A methionine at the very start of the target chain marks one edge of this binding site, where it begins a strand whose backbone is open to pairing. The target is a protein containing the N-terminal domain of the transcription regulator PadR, and the binder is a nanobody. The structures and binding effects described here are plausible, but all are computed rather than measured.

Target sequence: MQVKIDPESFLPLKPAAFHILLALVDGERHGYGIMQEVRQSTNNSVKLGPGTLYGTIKRLLADGLILESEERPDAELDDERRRYYYLTELGRRVITLEVQRLANLVNMASAKKLLDGSIAGGNF

Starting nanobody: EVQLVESGGGLVQPGRSLTLSCAASGFTVEDYRVGWYRQAPGKQRELVAAIYGKSIVYADSVKGRFTISRDNAKNSIYLQMNSLRPEDTALYYCAAISFSEYILYWGQGTQVTVSS

Numbering runs sequentially along each chain, without an antibody scheme. At the start, binder Y102, L104 and W106, running from CDR3 into the framework, form backbone hydrogen bonds with target I5, V3 and M1. Binder F99 rests on target G64 and T88. Binder R33 in CDR1 and Y52 in CDR2 meet target L67, and framework D60 forms a salt bridge with target K58. This design is the current lead as the trials begin.

In the S55H+F99H+Y102L variant, the binder's predicted hold on the target is much weaker. No reliable bound structure emerges, so only the old contacts can guide us. Binder S55 in CDR2 hydrogen-bonds to the backbone of target E68, while binder Y102 spreads across target I5, P7, L90 and R93. Leucine may cover that patch poorly, but either histidine could share the blame.

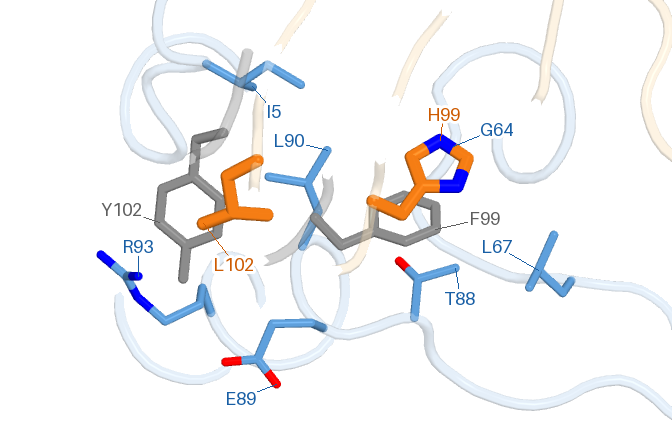
Y102L and F99H near target I5, G64, T88, L90 and R93, with old side chains gray, new ones orange and target residues blue. Here and below, any dashes link polar atoms that lie close in one sampled model; only those that persist from model to model count as bonds in the text.

For R33Y+K54V, computed binding shows a gain over the current lead. Binder Y33 keeps the arginine's hydrogen bond to the target L61 backbone and its contact with L67, adding a bond to the A62 backbone and packing against G64. Binder K54 had no stable partner, whereas V54 lies against target S69 and E70. Nearby, binder S55 and V57 gain packing, although binder Y37 loses its bond to target A62 and binder Y102 its packing on target I5. A closer fit around target L67 plausibly explains the gain, and both changes carry forward.

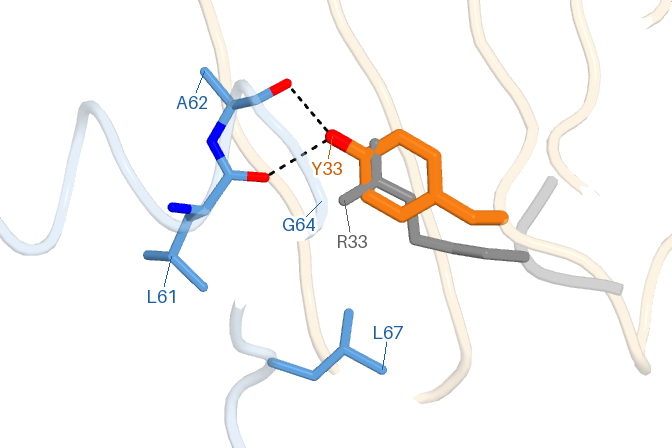
R33Y beside target L61, A62, G64 and L67.

The model's output for F99Y+I103L+L104M is severely impaired binding. In the current lead, these CDR3 residues touch target G64, T88 and L90 (F99), Q2 (I103), and V3 and I5 (L104). The variant cannot be placed with confidence. The changes look conservative, but an added hydroxyl or a longer, more flexible chain may fit a snug surface badly.

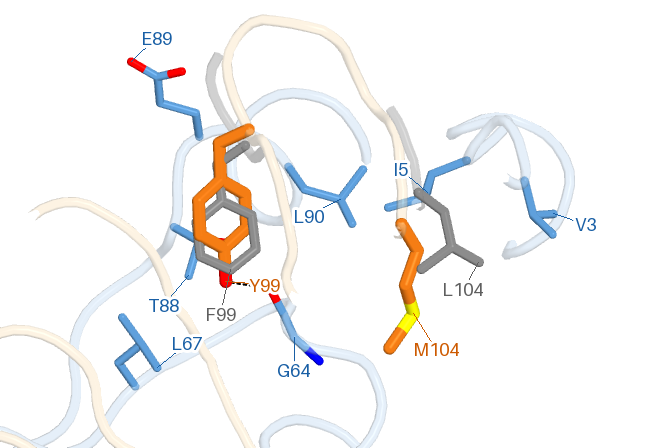
F99Y and L104M with target V3, I5, G64, T88 and L90.

With Y33R+F99L, the binder's hold is predicted to be weaker. Binder R33 keeps the bonds to the target L61 and A62 backbone but leaves L67. Binder L99 reaches target T88 without G64 or L90, and binder S100 loses its backbone bond to target E89. Thinner packing is a likely cause, though the trial cannot divide it between the changes.

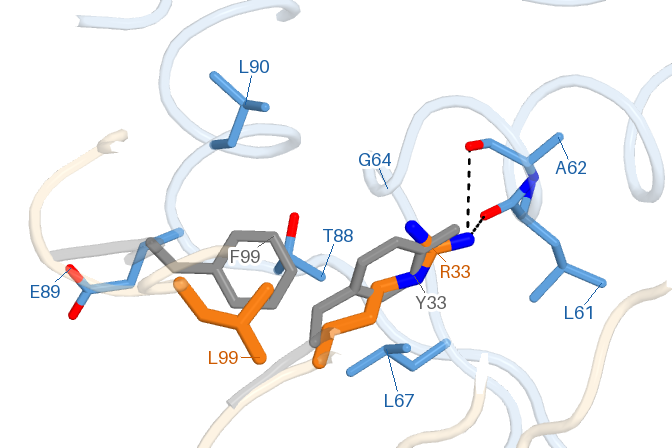
Y33R and F99L with target L61, A62, G64, L67 and T88.

Turning to S55H+V57M, predicted binding shows a large loss relative to the current lead, with no dependable pose. Binder S55 sits against target L67 and E68, and binder V57 against the helix bearing target L61 and A62. Both replacements are larger, so crowding along CDR2 is a reasonable guess.

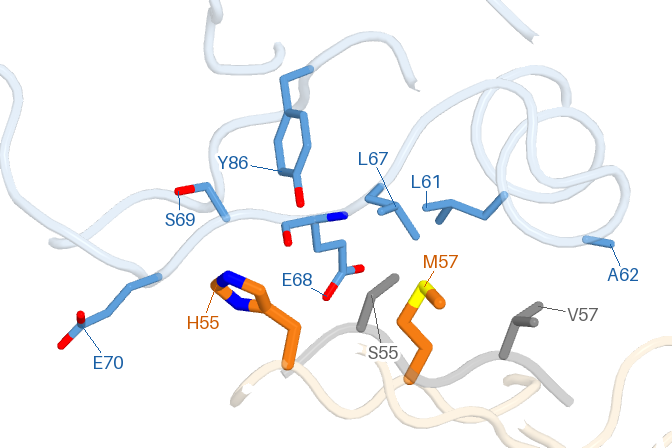
S55H and V57M with target L61, A62, L67 and E68.

For Y33L+S98D+F99L, the model returns greatly impaired binding and no settled arrangement. A leucine side chain cannot make the hydrogen bonds that binder Y33 offers the backbone of target L61 and A62. That may matter, but the trial also alters packing at binder position 99 and adds charge at 98, which had no lasting target contact.

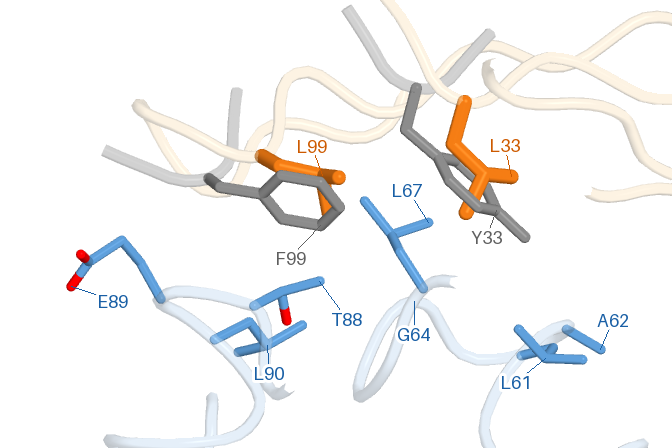
F99L and Y33L near target L61, A62, G64, T88 and L90.

In the F99L+S100D+I103T variant, the expected hold is weaker. Binder L99 retains the contacts with target G64, T88 and L90, and binder T103 stays on target Q2 while gaining a hydrogen bond to K4. However, binder D100 only grazes target E89, losing the backbone bond, and binder V57 slips off target L61. A new hydrogen bond does not guarantee a net benefit, and these small shifts identify no clear culprit.

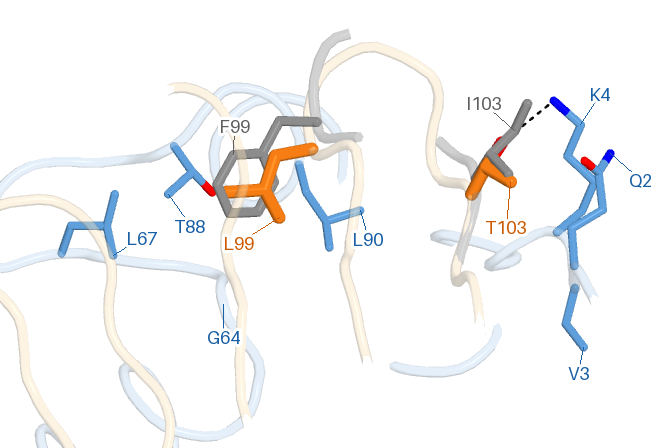
F99L and I103T with target Q2, K4, G64, T88 and L90.

When binding is computed for Y52L+S55Y+Y58A, the result is a heavy loss, and the binder's placement is uncertain. The changes remove binder Y52's ring from target L67, put a bulky ring where serine bonds to target E68, and shorten binder Y58, which brushes target K58. Any of them could unsettle CDR2.

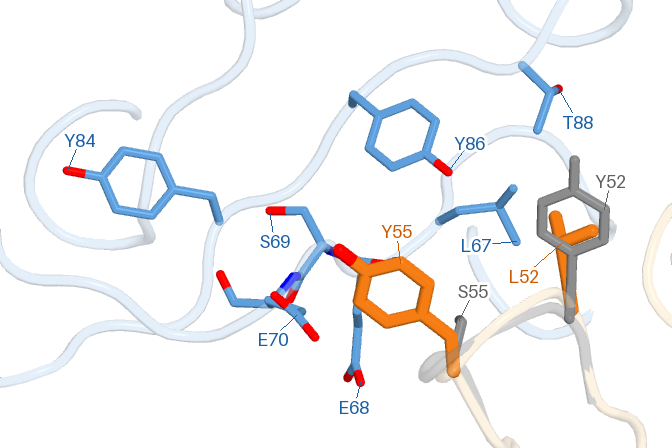
S55Y and Y52L, laid onto the earlier design's pose, near target L67, E68, S69 and E70.

The prediction for Y52N+Y58F is sharply impaired binding, again without a trustworthy pose. Small, polar asparagine probably covers target L67 less well than binder Y52 does. Binder Y58 loses only its hydroxyl and hardly meets the target, but that does not show the change to be harmless.

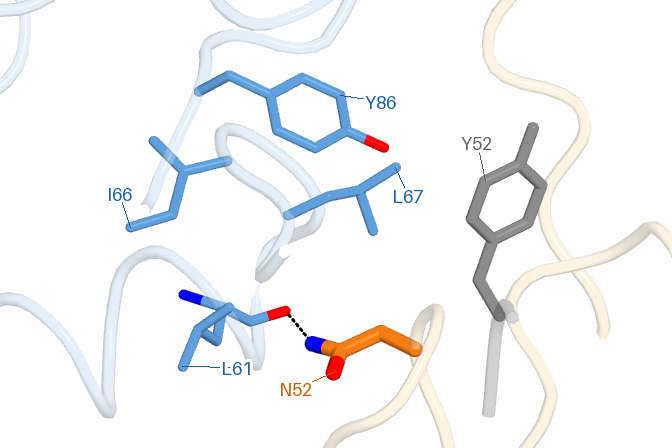
Y52N beside target L61, I66, L67 and Y86.

In the Y52H+F99L+L104I variant, the modelled hold is stronger. Each new binder residue keeps its predecessor's target partners: H52 lies on L67, L99 on G64, T88 and L90, and I104 on I5, with its backbone still bonded to V3. Binder Y102 regains packing on target I5, while binder S100 loses its bond to target E89. Isoleucine, branched close to the backbone, favors strands and may steady the pairing. Since F99L has also appeared in losing variants, its effect cannot be read separately. All three changes enter the current lead.

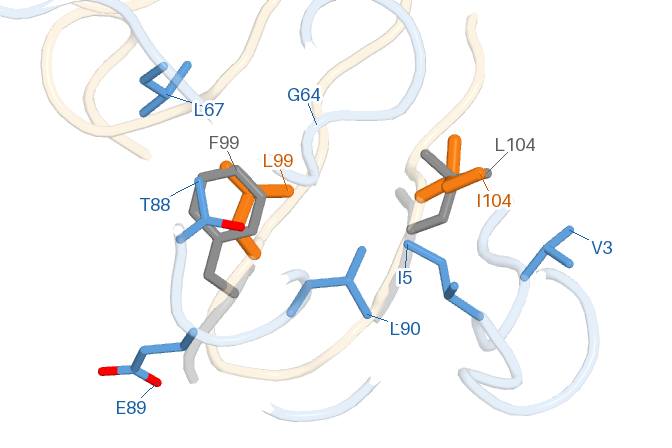
F99L and L104I with target V3, I5, G64, T88 and L90.

For S100F+I104F, computed binding falls far below the current lead, and no convincing complex forms. Binder S100 only skims target E89, while binder I104 fits against target I5 within the paired strands. Large rings at these positions may prevent the backbones from lining up.

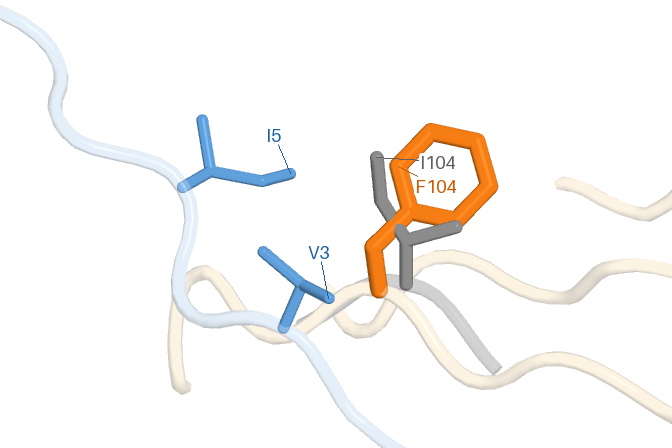
I104F beside target V3 and I5.

The model's output for I56V+S100Y+I104E is impaired binding. Binder position 56 remains marginal to target E68, and binder Y100 gains packing on target E89. Binder E104 keeps both the backbone bond to target V3 and the contact with I5. The likely cost is chemical, since a carboxylate gives up favorable contact with water when it lies against a hydrophobic side chain.

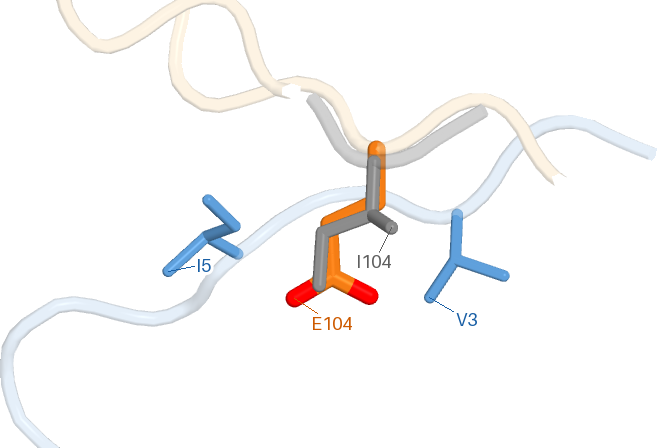
I104E beside target V3 and I5.

With Y58F+I97W+Y105W, the predicted hold is much weaker. Binder W97 presses on target I5 and D63, where isoleucine scarcely reached I5. Binder W105 stays on target Q2, and binder S100 gains packing on target E89. Yet binder F58 loses the backbone hydrogen bond that Y58 makes to target K58 in the current lead. That loss, or strain from the tryptophans, may outweigh the added packing, though the contacts do not fully explain so large a drop.

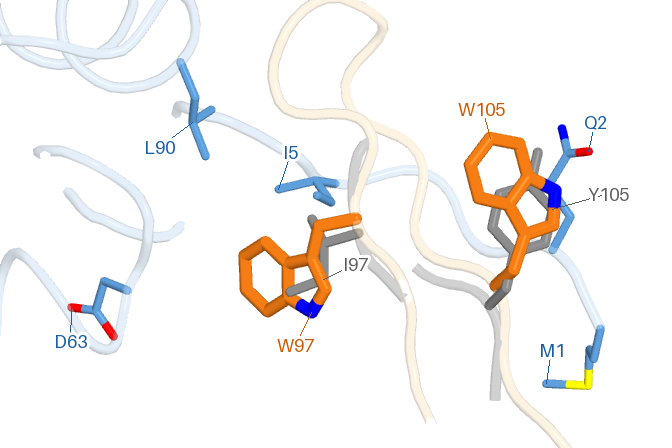
I97W and Y105W with target M1, Q2, I5, D63 and L90.

Binding modelled for V57A+Y102T shows a steep loss, with no secure placement. Both side chains shrink. Alanine probably withdraws from target L61 and A62, and threonine is unlikely to span target I5, P7, L90 and R93 as the tyrosine ring does.

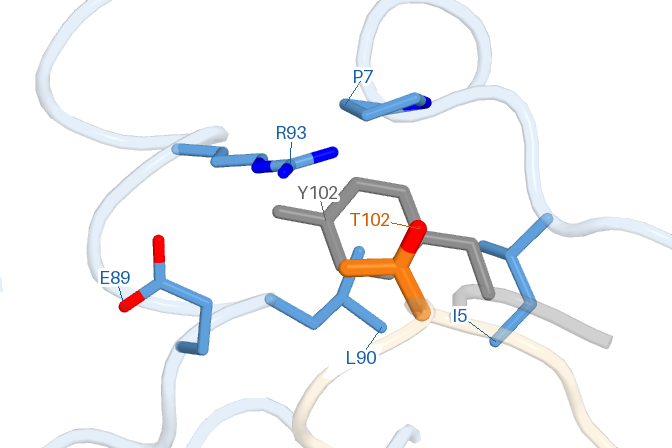
Y102T among target I5, P7, E89, L90 and R93.

For S55V+Y58F+Y102F, the model gives severely impaired binding and leaves the pose unresolved. Each change removes a hydroxyl. Binder S55 is a natural suspect, because valine's side chain cannot hydrogen-bond to the target E68 backbone, although Y58F also recurs in large losses. Binder F102 at least preserves a ring for the patch around target P7 and L90.

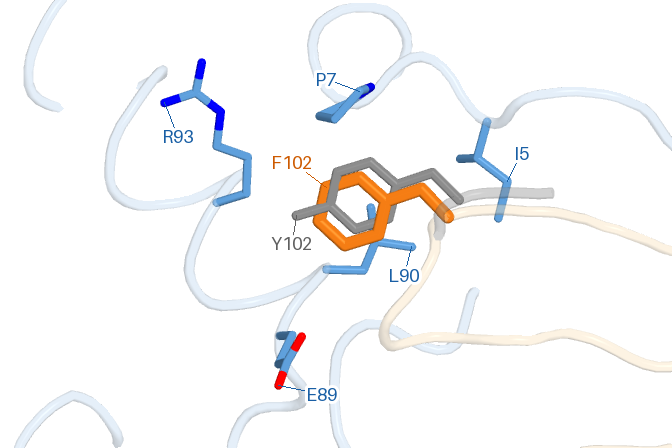
Y102F among target I5, P7, E89, L90 and R93.

In the Y33R+Y102F+I103V variant, the predicted hold is essentially unchanged. Binder R33 keeps the bonds to target L61 and A62 but loses packing on G64 and L67, and binder V57 leaves target A62. Binder F102 retains its backbone bond to target I5 while trading packing there for E89, and binder V103 still meets target Q2. A close approach of like charges, binder K63 and target K58, disappears. Gains and losses may cancel, and the current lead stays.

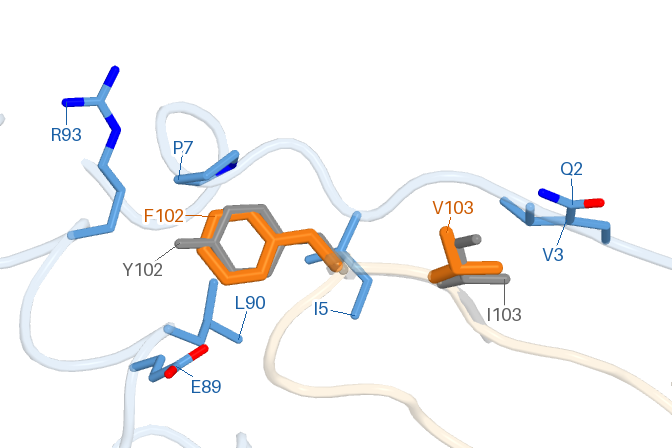
Y102F and I103V with target Q2, I5, P7, E89, L90 and R93.

For V34T+S100D+Y102F, computed binding shows a gain over the current lead. Binder F102 again shifts its packing from target I5 to E89, keeping P7, L90, R93 and the backbone bond. Binder position 34 has no stable target contact before or after, and position 100 still only grazes target E89. Binder K63 no longer sits close to target K58. Reduced repulsion and a less polar ring may help, but the contacts single out no cause. All three changes carry forward.

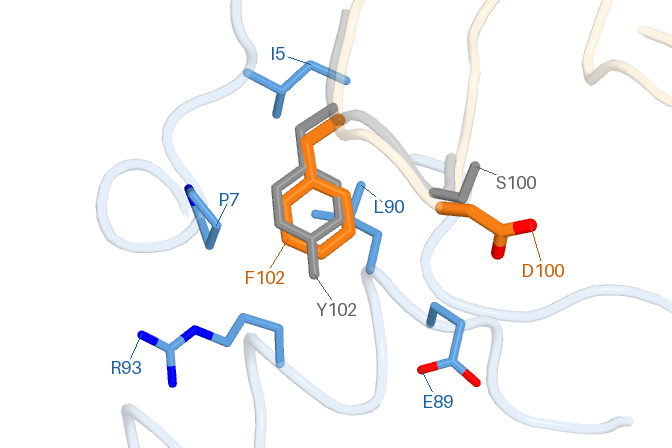
Y102F and S100D with target I5, P7, E89, L90 and R93.

The model's output for A59G+I103V+Y105R is about unaltered binding. Binder G59, like alanine, hardly reaches target K58. Binder V103 and R105 both stay against target Q2, with arginine adding a hydrogen bond. That bond may simply replace one to water, and the changes are not kept.

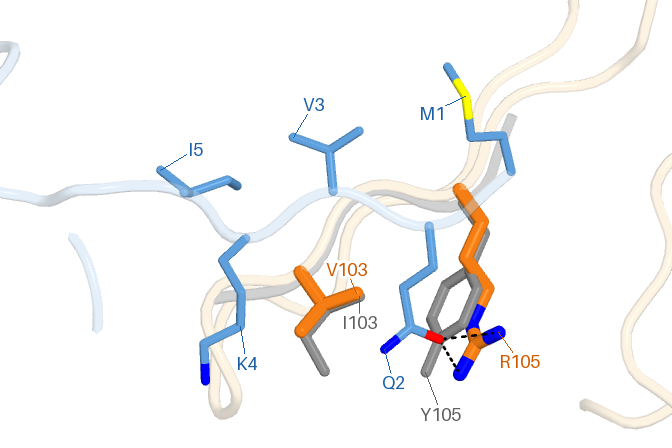
I103V and Y105R along target M1, Q2, V3, K4 and I5.

With S55W+I103R+I104W, the expected hold is far weaker, and no reliable complex emerges. Tryptophans replace the small serine at target L67 and E68 and the isoleucine at target I5, while arginine brings charge beside target Q2. Crowding in both CDR2 and CDR3 is a plausible reading.

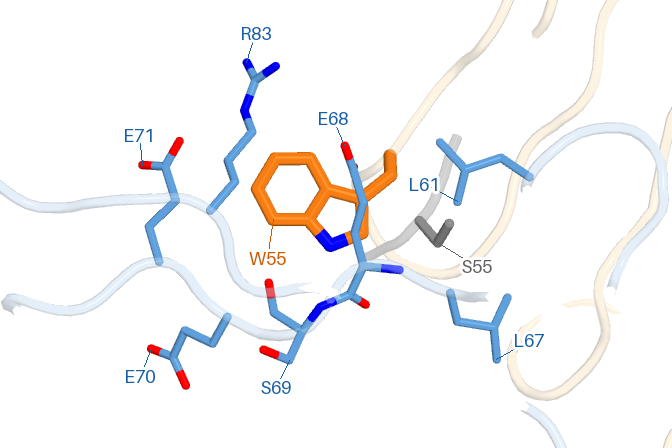
S55W near target L67, E68, S69 and E70.

The best design overall is R33Y+V34T+Y52H+K54V+F99L+S100D+Y102F+L104I. It is predicted to bind far better than the start, with moderate confidence in the modelled interface.

Final nanobody: EVQLVESGGGLVQPGRSLTLSCAASGFTVEDYYTGWYRQAPGKQRELVAAIHGVSIVYADSVKGRFTISRDNAKNSIYLQMNSLRPEDTALYYCAAISLDEFIIYWGQGTQVTVSS

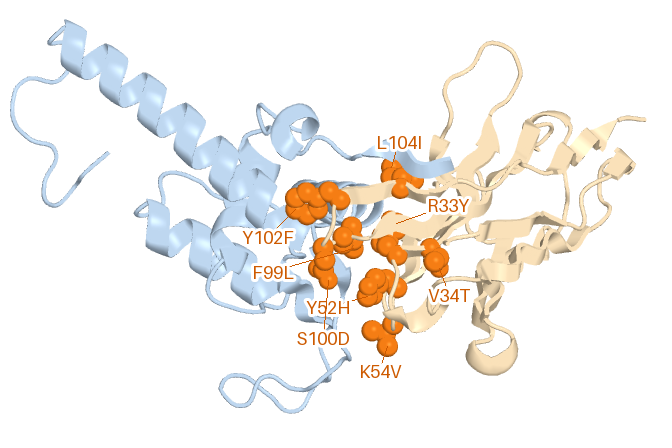
The whole final complex, with the target pale blue, the binder pale orange and side chains that differ from the start as orange spheres.

The predictions favor a binder that pairs its backbone at 102, 104 and 106 with the target's first residues. They favor an aromatic ring at binder 102 over target P7, L90 and R93, a branched aliphatic residue at binder 104 against target I5, and leucine or phenylalanine at binder 99 over target G64, T88 and L90. Binder 103 and 105, facing target Q2, appear to tolerate valine and arginine respectively.

Around target L67, the favored binder has a hydrogen-bond donor at 33 that reaches the target backbone, preferably tyrosine, along with a flat ring at 52, valines at 54 and 57, and serine at 55. It also keeps Y58 and D60 beside target K58. The predictions discourage enlarging binder S55, replacing V57 or Y58, removing the rings at 52 or 102, and putting bulk or negative charge at 104. Because every trial combines changes, each of these preferences remains an inference.